# Substitutions in a nanobody against an AraC-family transcriptional regulator

Target, an AraC-family transcriptional regulator from Actinomycetes: MWRQETGITPHQWLLTARINHARELLEVTDLGIEQIAAQSGLGTSTNLRARFRDTLGTTPSAYRRTFQETTMAGPQTRQK

Starting nanobody, numbered sequentially along the chain: QVQLVESGGGLVQPGGSLRLSCAASGSTSSISPMGWYRQAPGEQRESVASMLSNGKTYYADSVKGRFTISRDNAKNTVALQMNSLKPEDTAVYYCHALERGGILRNYYWGQGTQVTVSS

A model of the two together, with the target as the first chain:
């Protein structure tokens, strides 16, 4: 099956899904990095960081910080 | 473009219940996750409850066992059932949603609905 569907294997699809789940937890929750690694199925913060580096070229903490800066720039986040 | 509209806020006595609803409209075919933040005066906003793209839920520790998030899949609507309300739950509650997938991920906020828990 996966040899017929070049580009994405079942293993890569599952890893992508877990990374996307971790991204969502970083974006929409206040969970710490260790909790996010566990809840996204990536196990440890060490593995989460490795997957983020390999896939996104950044760290989970830096990713969250950048996302929060984008959220604060949105129409509903202007501070007085 | 997606618009989020909250409803269901109001004044309630301690121990009471409220049900908040958030309806998403517009280009909603790929919005998920959805959830709720709250902000009390003088406080930072905090995540309350979220339903993620895979259907899993997250709750802040301060609301676990009292609040339940649910989703109407047919309407891209998320609800927050709030039971056993306490004065510290007083805040403006904001619905939020994120476009799932793709390179560009837009983040959407509602305008908020006030929840006041007071005698």
């Amino acid at each position: 099956m996966w040899r017929q569907e070049t580009g994405i294997t079942p293993h890569q699809w599952l890893l992508t899904a877990r990374i996307n789940h971790a991204r969502e937890l970083l974006e929409v929750t206040d969970l710490g990095i260790e909790q996010i690694a566990a809840q996204s199925g990536l196990g440890t913060s060490t593995n989460l960081r490795a997957r983020f580096r390999d896939t996104l070229g950044t760290t989970p903490s830096a990713y969250r910080r950048t996302f929060q800066e984008t959220t604060m720039a949105g129409p509903q986040t202007r501070q007085k | 473009q997606v618009q989020l509209v909250e409803s269901g806020g109001g004044l309630v006595q301690p121990g009471g219940s409220l049900r908040l609803s958030c309806a998403a409209s517009g280009s909603t075919s790929s919005i998920s996750p959805m959830g709720w933040y709250r902000q009390a005066p003088g406080e930072q906003r905090e995540s309350v409850a979220s339903m993620l793209s895979n259907g899993k839920t997250y709750y802040a520790d301060s609301v676990k066992g009292r609040f339940t998030i649910s989703r109407d899949n047919a309407k891209n609507t998320v609800a927050l059932q709030m039971n056993s309300l306490k004065p510290e739950d007083t805040a403006v509650y904001y619905c939020h949603a994120l476009e799932r997938g793709g390179i560009l991920r837009n983040y959407y906020w509602g305008q908020g609905t006030q929840v006041t828990v007071s005698s």

All structures and binding outcomes here were predicted by computation rather than measured.

## Leu52 to Ile, Ser53 to Thr, Tyr58 to Trp

In the binder's CDR2, Leu52 lay against target Leu25, Ser53 hydrogen-bonded to target Glu24, and Tyr58 covered target Thr29 and Leu31. With all three replaced, predicted affinity was lower than for the starting design, which remained the running best. No reliable pose emerged to show which substitution was responsible.

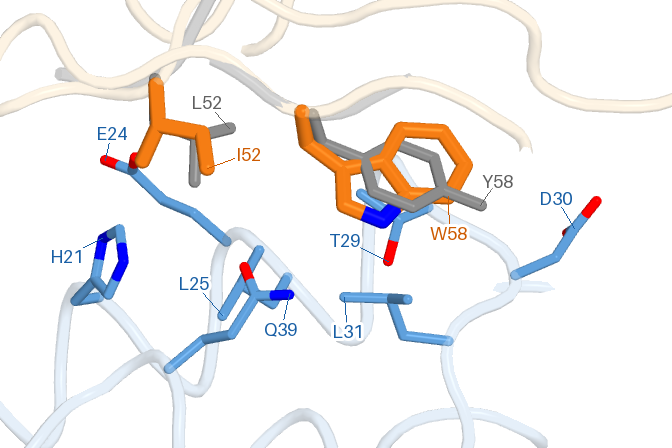
Tyr58 to Trp and Leu52 to Ile, overlaid on the earlier pose near target Leu25, Thr29 and Leu31, with old side chains gray, new ones orange and target residues blue. Only one of the repeated predictions is pictured each time, with dashes for its possible hydrogen bonds; the text counts only contacts that most of the models share.

## Asn106 to Asp

Binder Asn106, in CDR3, had no steady target contact. Aspartate was computed to be neutral and was not kept. Its added charge found no partner on the target.

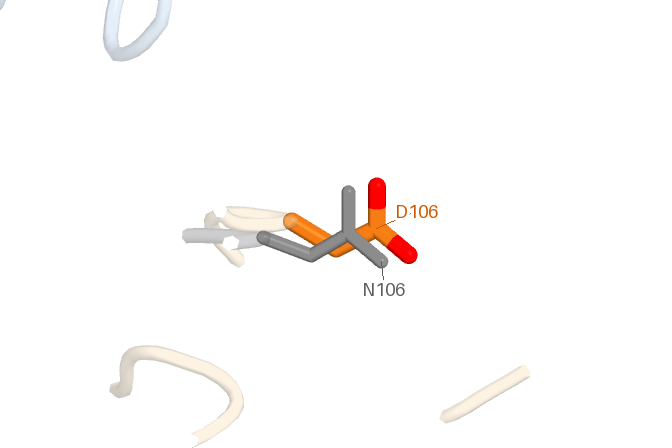
Asn106 to Asp, with no target residue close enough to draw.

## Arg100 to Asn

Arg100, also in CDR3, made no lasting contact with the target. Asparagine left predicted affinity about level and was set aside. It merely grazed target Glu24.

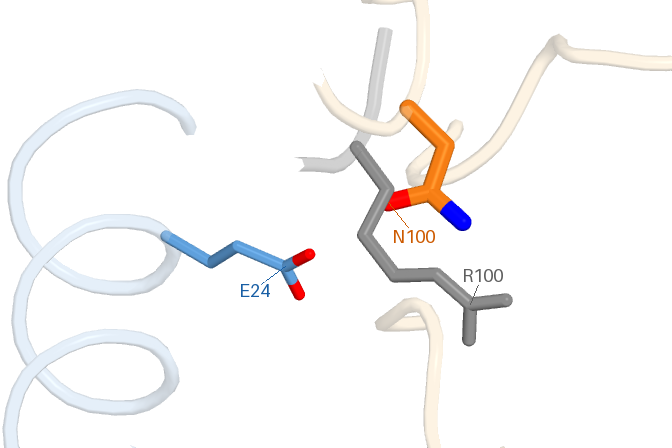
Arg100 to Asn beside target Glu24.

## Arg100 to Ala

The same unengaged arginine was cut back to alanine. Predicted affinity again hardly moved, and the running best stood. Alanine had no steady contact either, suggesting that the arginine contributed little.

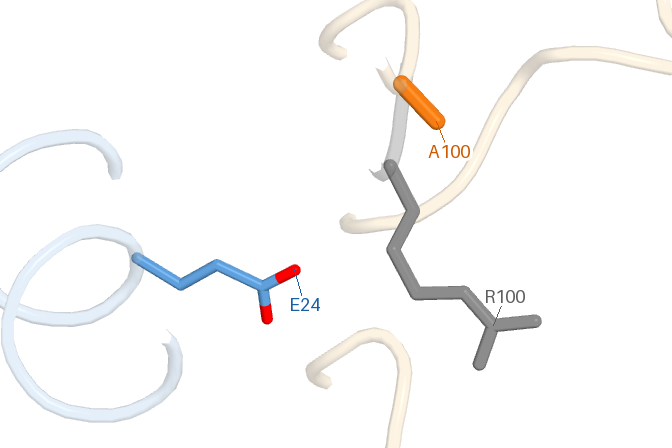
Arg100 to Ala near target Glu24.

## Leu52 to Ile, Lys56 to Ile, Tyr58 to His

These CDR2 residues touched the target at Leu25 (Leu52), His21 (Lys56), and Thr29 and Leu31 (Tyr58). The combination was computed to be neutral and was not adopted.

The pose shifted. Ile52 met target Glu24 and Val28, Ile56 only skimmed the surface, and His58 lay against target Val28 and Thr29 while hydrogen-bonding to Asp30. Binder Ser47 lost its backbone bond to that aspartate, so gains and losses may have canceled.

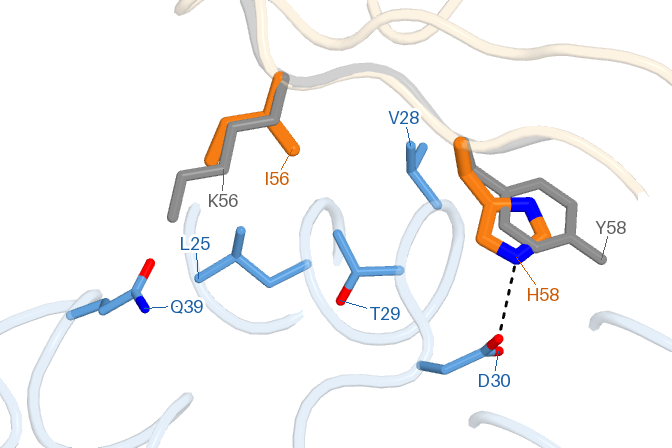
Tyr58 to His and Lys56 to Ile near target Leu25, Thr29 and Asp30, with the old binder overlaid on the new pose.

## Ser53 to Glu, Leu98 to Phe, Arg105 to Tyr

Binder Ser53 hydrogen-bonded to target Glu24. In CDR3, Leu98 rested on target Glu27 and Phe67, and Arg105 formed a salt bridge with that glutamate. Predicted affinity fell, and the variant was discarded. It could not be placed reliably, but removing the salt bridge and putting an acid near target Glu24 were both plausible costs.

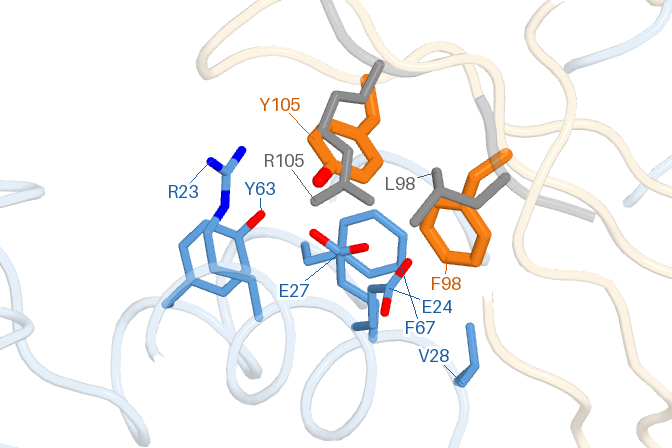
Arg105 to Tyr and Leu98 to Phe near target Arg23, Glu27 and Phe67.

## His96 to Tyr, Leu98 to Phe, Tyr107 to Met

These CDR3 residues contacted the target at Val28 (His96), Glu27 and Phe67 (Leu98), and Phe67 and Thr71 (Tyr107). Replacing them together was computed to be unfavorable, so the running best stayed. The pose was uncertain, and the loss could not be assigned to one substitution.

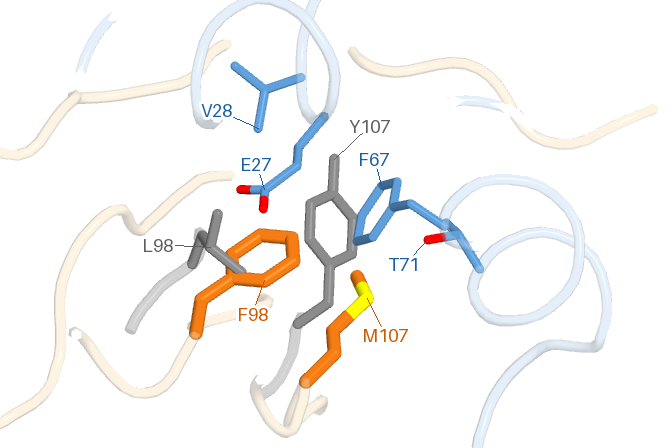
Tyr107 to Met and Leu98 to Phe near target Val28, Phe67 and Thr71.

## Pro33 to Tyr

Pro33, in CDR1, sat against Glu24 and Val28 on a target helix. Tyrosine lowered predicted affinity and was dropped. No dependable pose resulted; the large ring may have crowded the helix, or the loop may have needed proline's rigidity.

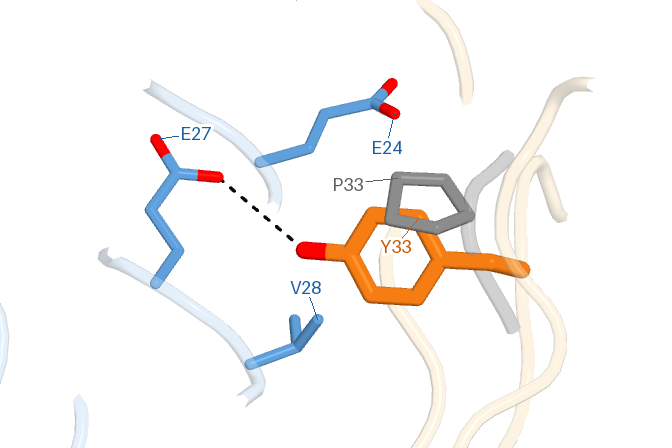
Pro33 to Tyr facing target Glu24, Glu27 and Val28.

## His96 to Asn

The ring of binder His96 leaned on target Val28. Asparagine was computed to be unfavorable and was not retained. The pose was unresolved, but a small polar amide probably covered the hydrophobic valine less well than a ring.

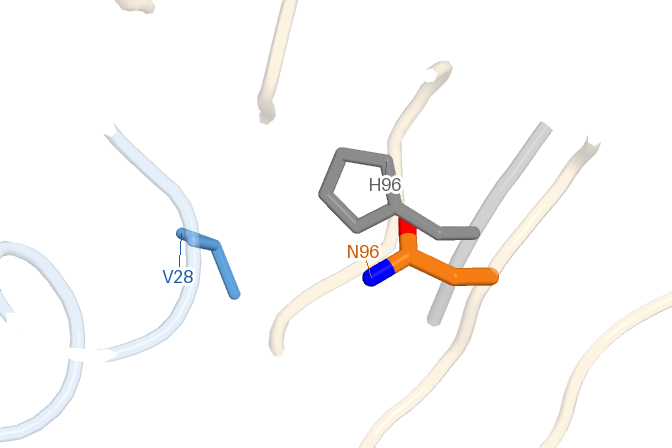
His96 to Asn beside target Val28.

## Tyr58 to Arg

Binder Tyr58 lay across Thr29 and Leu31 in a target loop. Predicted affinity was lower with arginine, so tyrosine stayed. No convincing pose formed. Although target Asp30 was nearby, a flexible charged chain apparently could not replace the ring's packing.

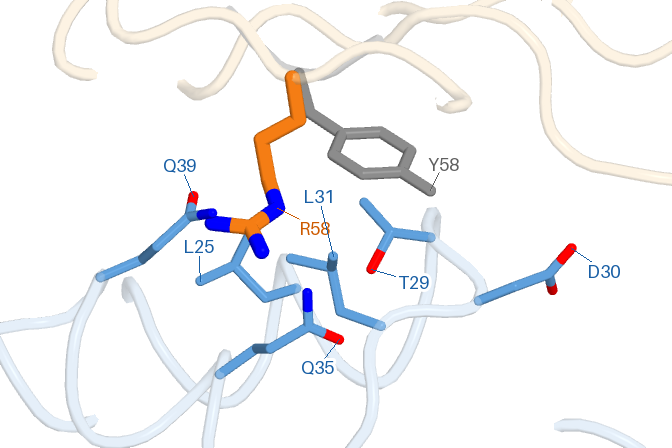
Tyr58 to Arg overlaid on the earlier pose near target Thr29, Asp30 and Leu31.

## Lys56 to Phe

Lys56, in CDR2, rested against target His21. With phenylalanine, predicted affinity was higher, and this variant became the running best.

The ring kept the His21 contact and reached target Leu25 and Gln39, probably burying nonpolar surface that lysine had left exposed. Elsewhere, binder Tyr37 gained a hydrogen bond to the backbone of target Glu27, and binder Ile103 a backbone hydrogen bond to target Arg23.

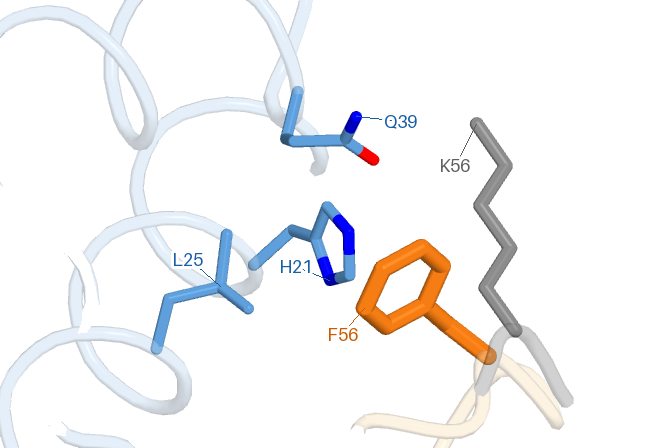
Lys56 to Phe among target His21, Leu25 and Gln39.

## Tyr58 to Lys, Arg105 to Tyr, Asn106 to Pro

In the new running best, Tyr58 covered target Thr29 and Leu31, Arg105 paired with target Glu27, and Asn106 brushed target Arg78. The variant was computed to be strongly unfavorable and was abandoned. It had no trustworthy pose. Losing both ring packing and a salt bridge may have contributed, as may proline's constraint on CDR3.

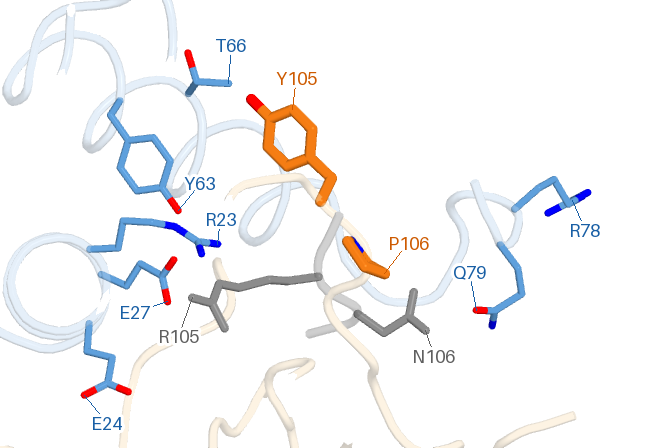
Arg105 to Tyr and Asn106 to Pro near target Arg23, Glu27 and Arg78.

## Leu52 to Phe

Binder Leu52 now touched target His21, Glu24, Leu25 and Val28. Phenylalanine raised predicted affinity and joined Phe56 in the running best.

It kept those contacts and extended to target Thr29. The broader ring likely covered this patch more fully, outweighing the loss of hydrogen bonds from binder Ser50 to the target's Val28 backbone and from the binder's Ser53 backbone to target Glu24.

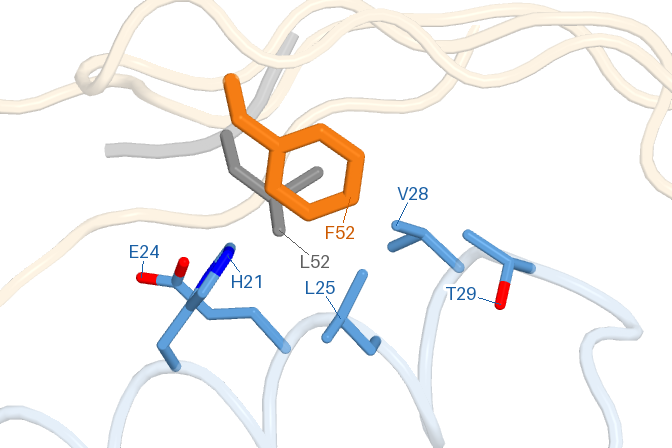
Leu52 to Phe against target Glu24, Leu25, Val28 and Thr29.

## His96 to Trp

Binder His96 still contacted target Val28. Tryptophan made little difference to predicted affinity and was not carried forward. It also lay on the valine, but the pose shifted: binder Tyr107 gained contact with that residue while Pro33 and Tyr37 lost it. The larger ring seemed to redistribute packing without improving it.

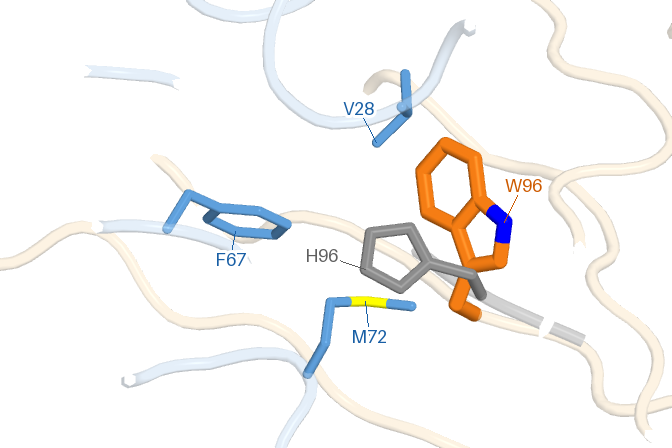
His96 to Trp near target Val28, Phe67 and Met72.

## Ser32 to Gly, Arg100 to Trp, Arg105 to Gly

Ser32 in CDR1 and Arg100 in CDR3 only grazed target Glu24, while Arg105 held its salt bridge to target Glu27. Predicted affinity was much lower, and the running best was unchanged. No reliable pose was found. The missing salt bridge was one possible cause, alongside glycine's flexibility and tryptophan's bulk.

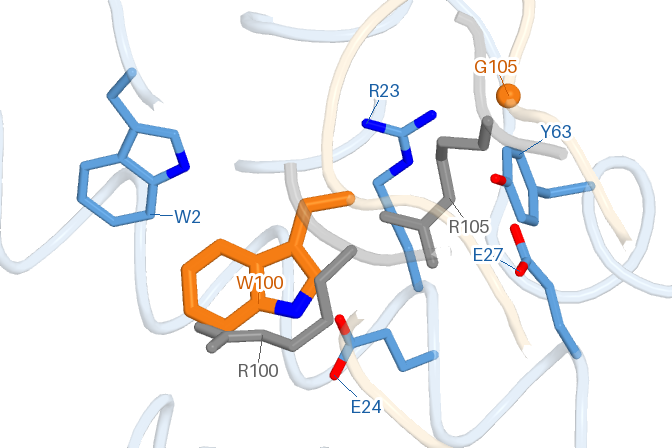
Arg100 to Trp and Arg105 to Gly near target Arg23, Glu24 and Glu27.

## Asn54 to Trp, Glu99 to Gln, Arg100 to Lys

Asn54, in CDR2, hydrogen-bonded to target His21. In CDR3, Glu99 had no steady contact and Arg100 brushed target Glu24. The combination was computed to be favorable, and all three substitutions entered the running best.

Trp54 lay against target His21 and Leu25 and hydrogen-bonded to Glu24, with which binder Lys100 formed a salt bridge. Gln99 stayed unengaged, and binder Leu98 lost its packing on target Glu27 and Val28. Added burial and charge pairing could both have helped, but this variant did not separate them.

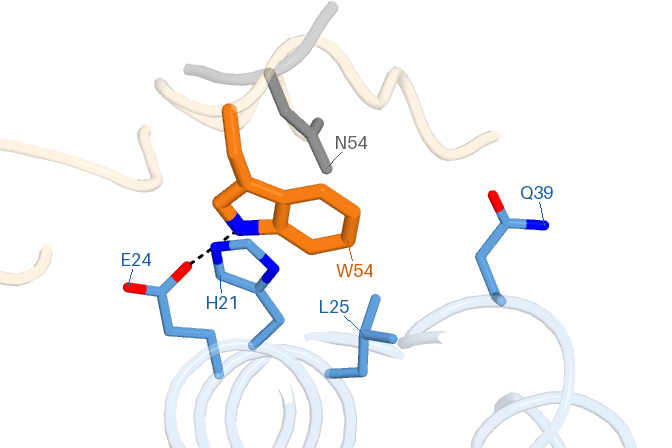
Asn54 to Trp near target His21, Glu24 and Leu25.

## Trp54 to Leu

Binder Trp54 covered target His21 and Leu25 and bonded to Glu24. With leucine, predicted affinity was lower, so tryptophan was retained. Leucine made no steady target contact, suggesting that hydrophobicity alone was insufficient and that the indole's reach, its hydrogen-bonding NH, or both mattered.

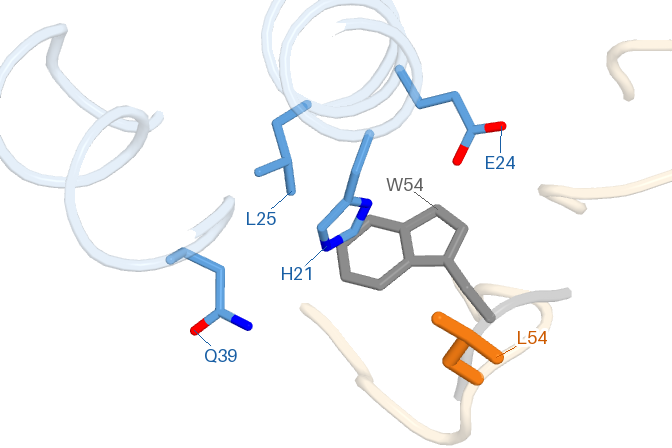
Trp54 to Leu near target His21, Glu24 and Leu25.

## Asn106 to Thr

Binder Asn106 lacked a stable target contact in the running best. Threonine was computed to be neutral and was left out. Like aspartate earlier, it did not engage the target.

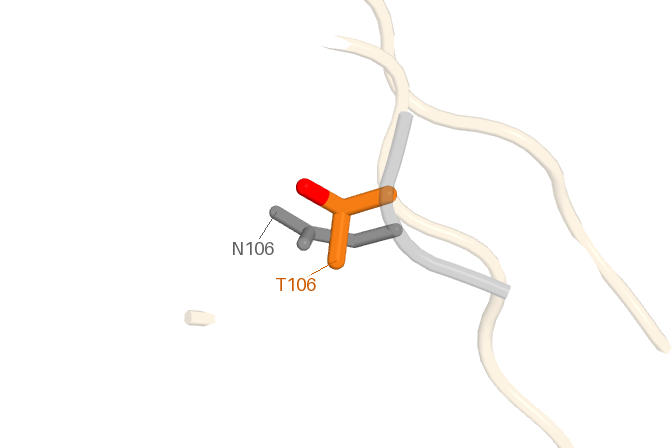
Asn106 to Thr, with no target residue within drawing range.

## Ser30 to Gly

Ser30, in CDR1, had no steady partner on the target. Predicted affinity was essentially unchanged with glycine, and serine stayed. Glycine gained no contact, consistent with a position outside the interface.

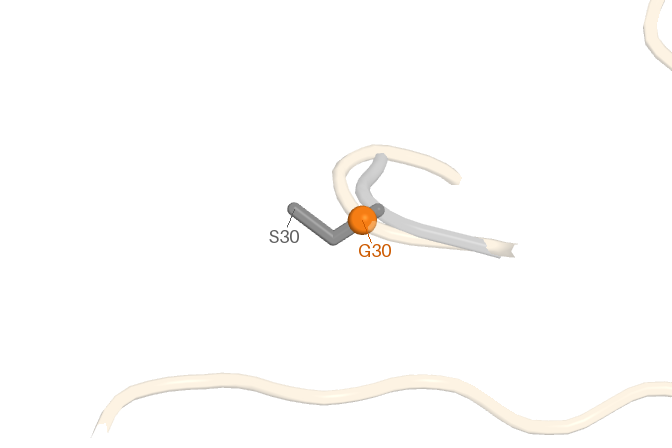
Ser30 to Gly, with no target residue near enough to show.

## The final design

The best design overall carried Leu52 to Phe, Asn54 to Trp, Lys56 to Phe, Glu99 to Gln and Arg100 to Lys. Its predicted affinity was much higher than the starting design's, and its interface was modelled with confidence.

Final sequence: QVQLVESGGGLVQPGGSLRLSCAASGSTSSISPMGWYRQAPGEQRESVASMFSWGFTYYADSVKGRFTISRDNAKNTVALQMNSLKPEDTAVYYCHALQKGGILRNYYWGQGTQVTVSS

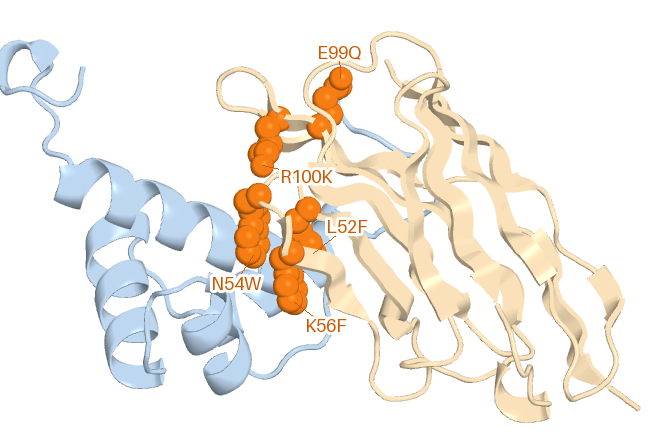
The final complex, with the target pale blue, the binder pale orange and side chains that differ from the start as orange spheres.

## What this target wants from a binder

The predictions favored aromatic side chains at binder positions 52, 54 and 56, surrounding target Leu25 and reaching His21, Val28 and Gln39. They also favored keeping compact Pro33 and a ring at position 96 against target Val28, and Tyr58 over the target's Thr29 to Leu31 loop. Framework Tyr37 and Ser47 supplied hydrogen bonds to the target backbone, and binder Tyr107 covered target Phe67 and Thr71, although none was tested alone.

Positive charges at binder positions 100 and 105 paired with target Glu24 and Glu27. Every variant lacking Arg105 had lower predicted affinity, but neither salt bridge was isolated.

The predictions argued against tyrosine at binder position 33, asparagine at 96, leucine at 54 and a long basic side chain at 58. Small substitutions at positions 30 and 106, away from the target, offered no computed gain.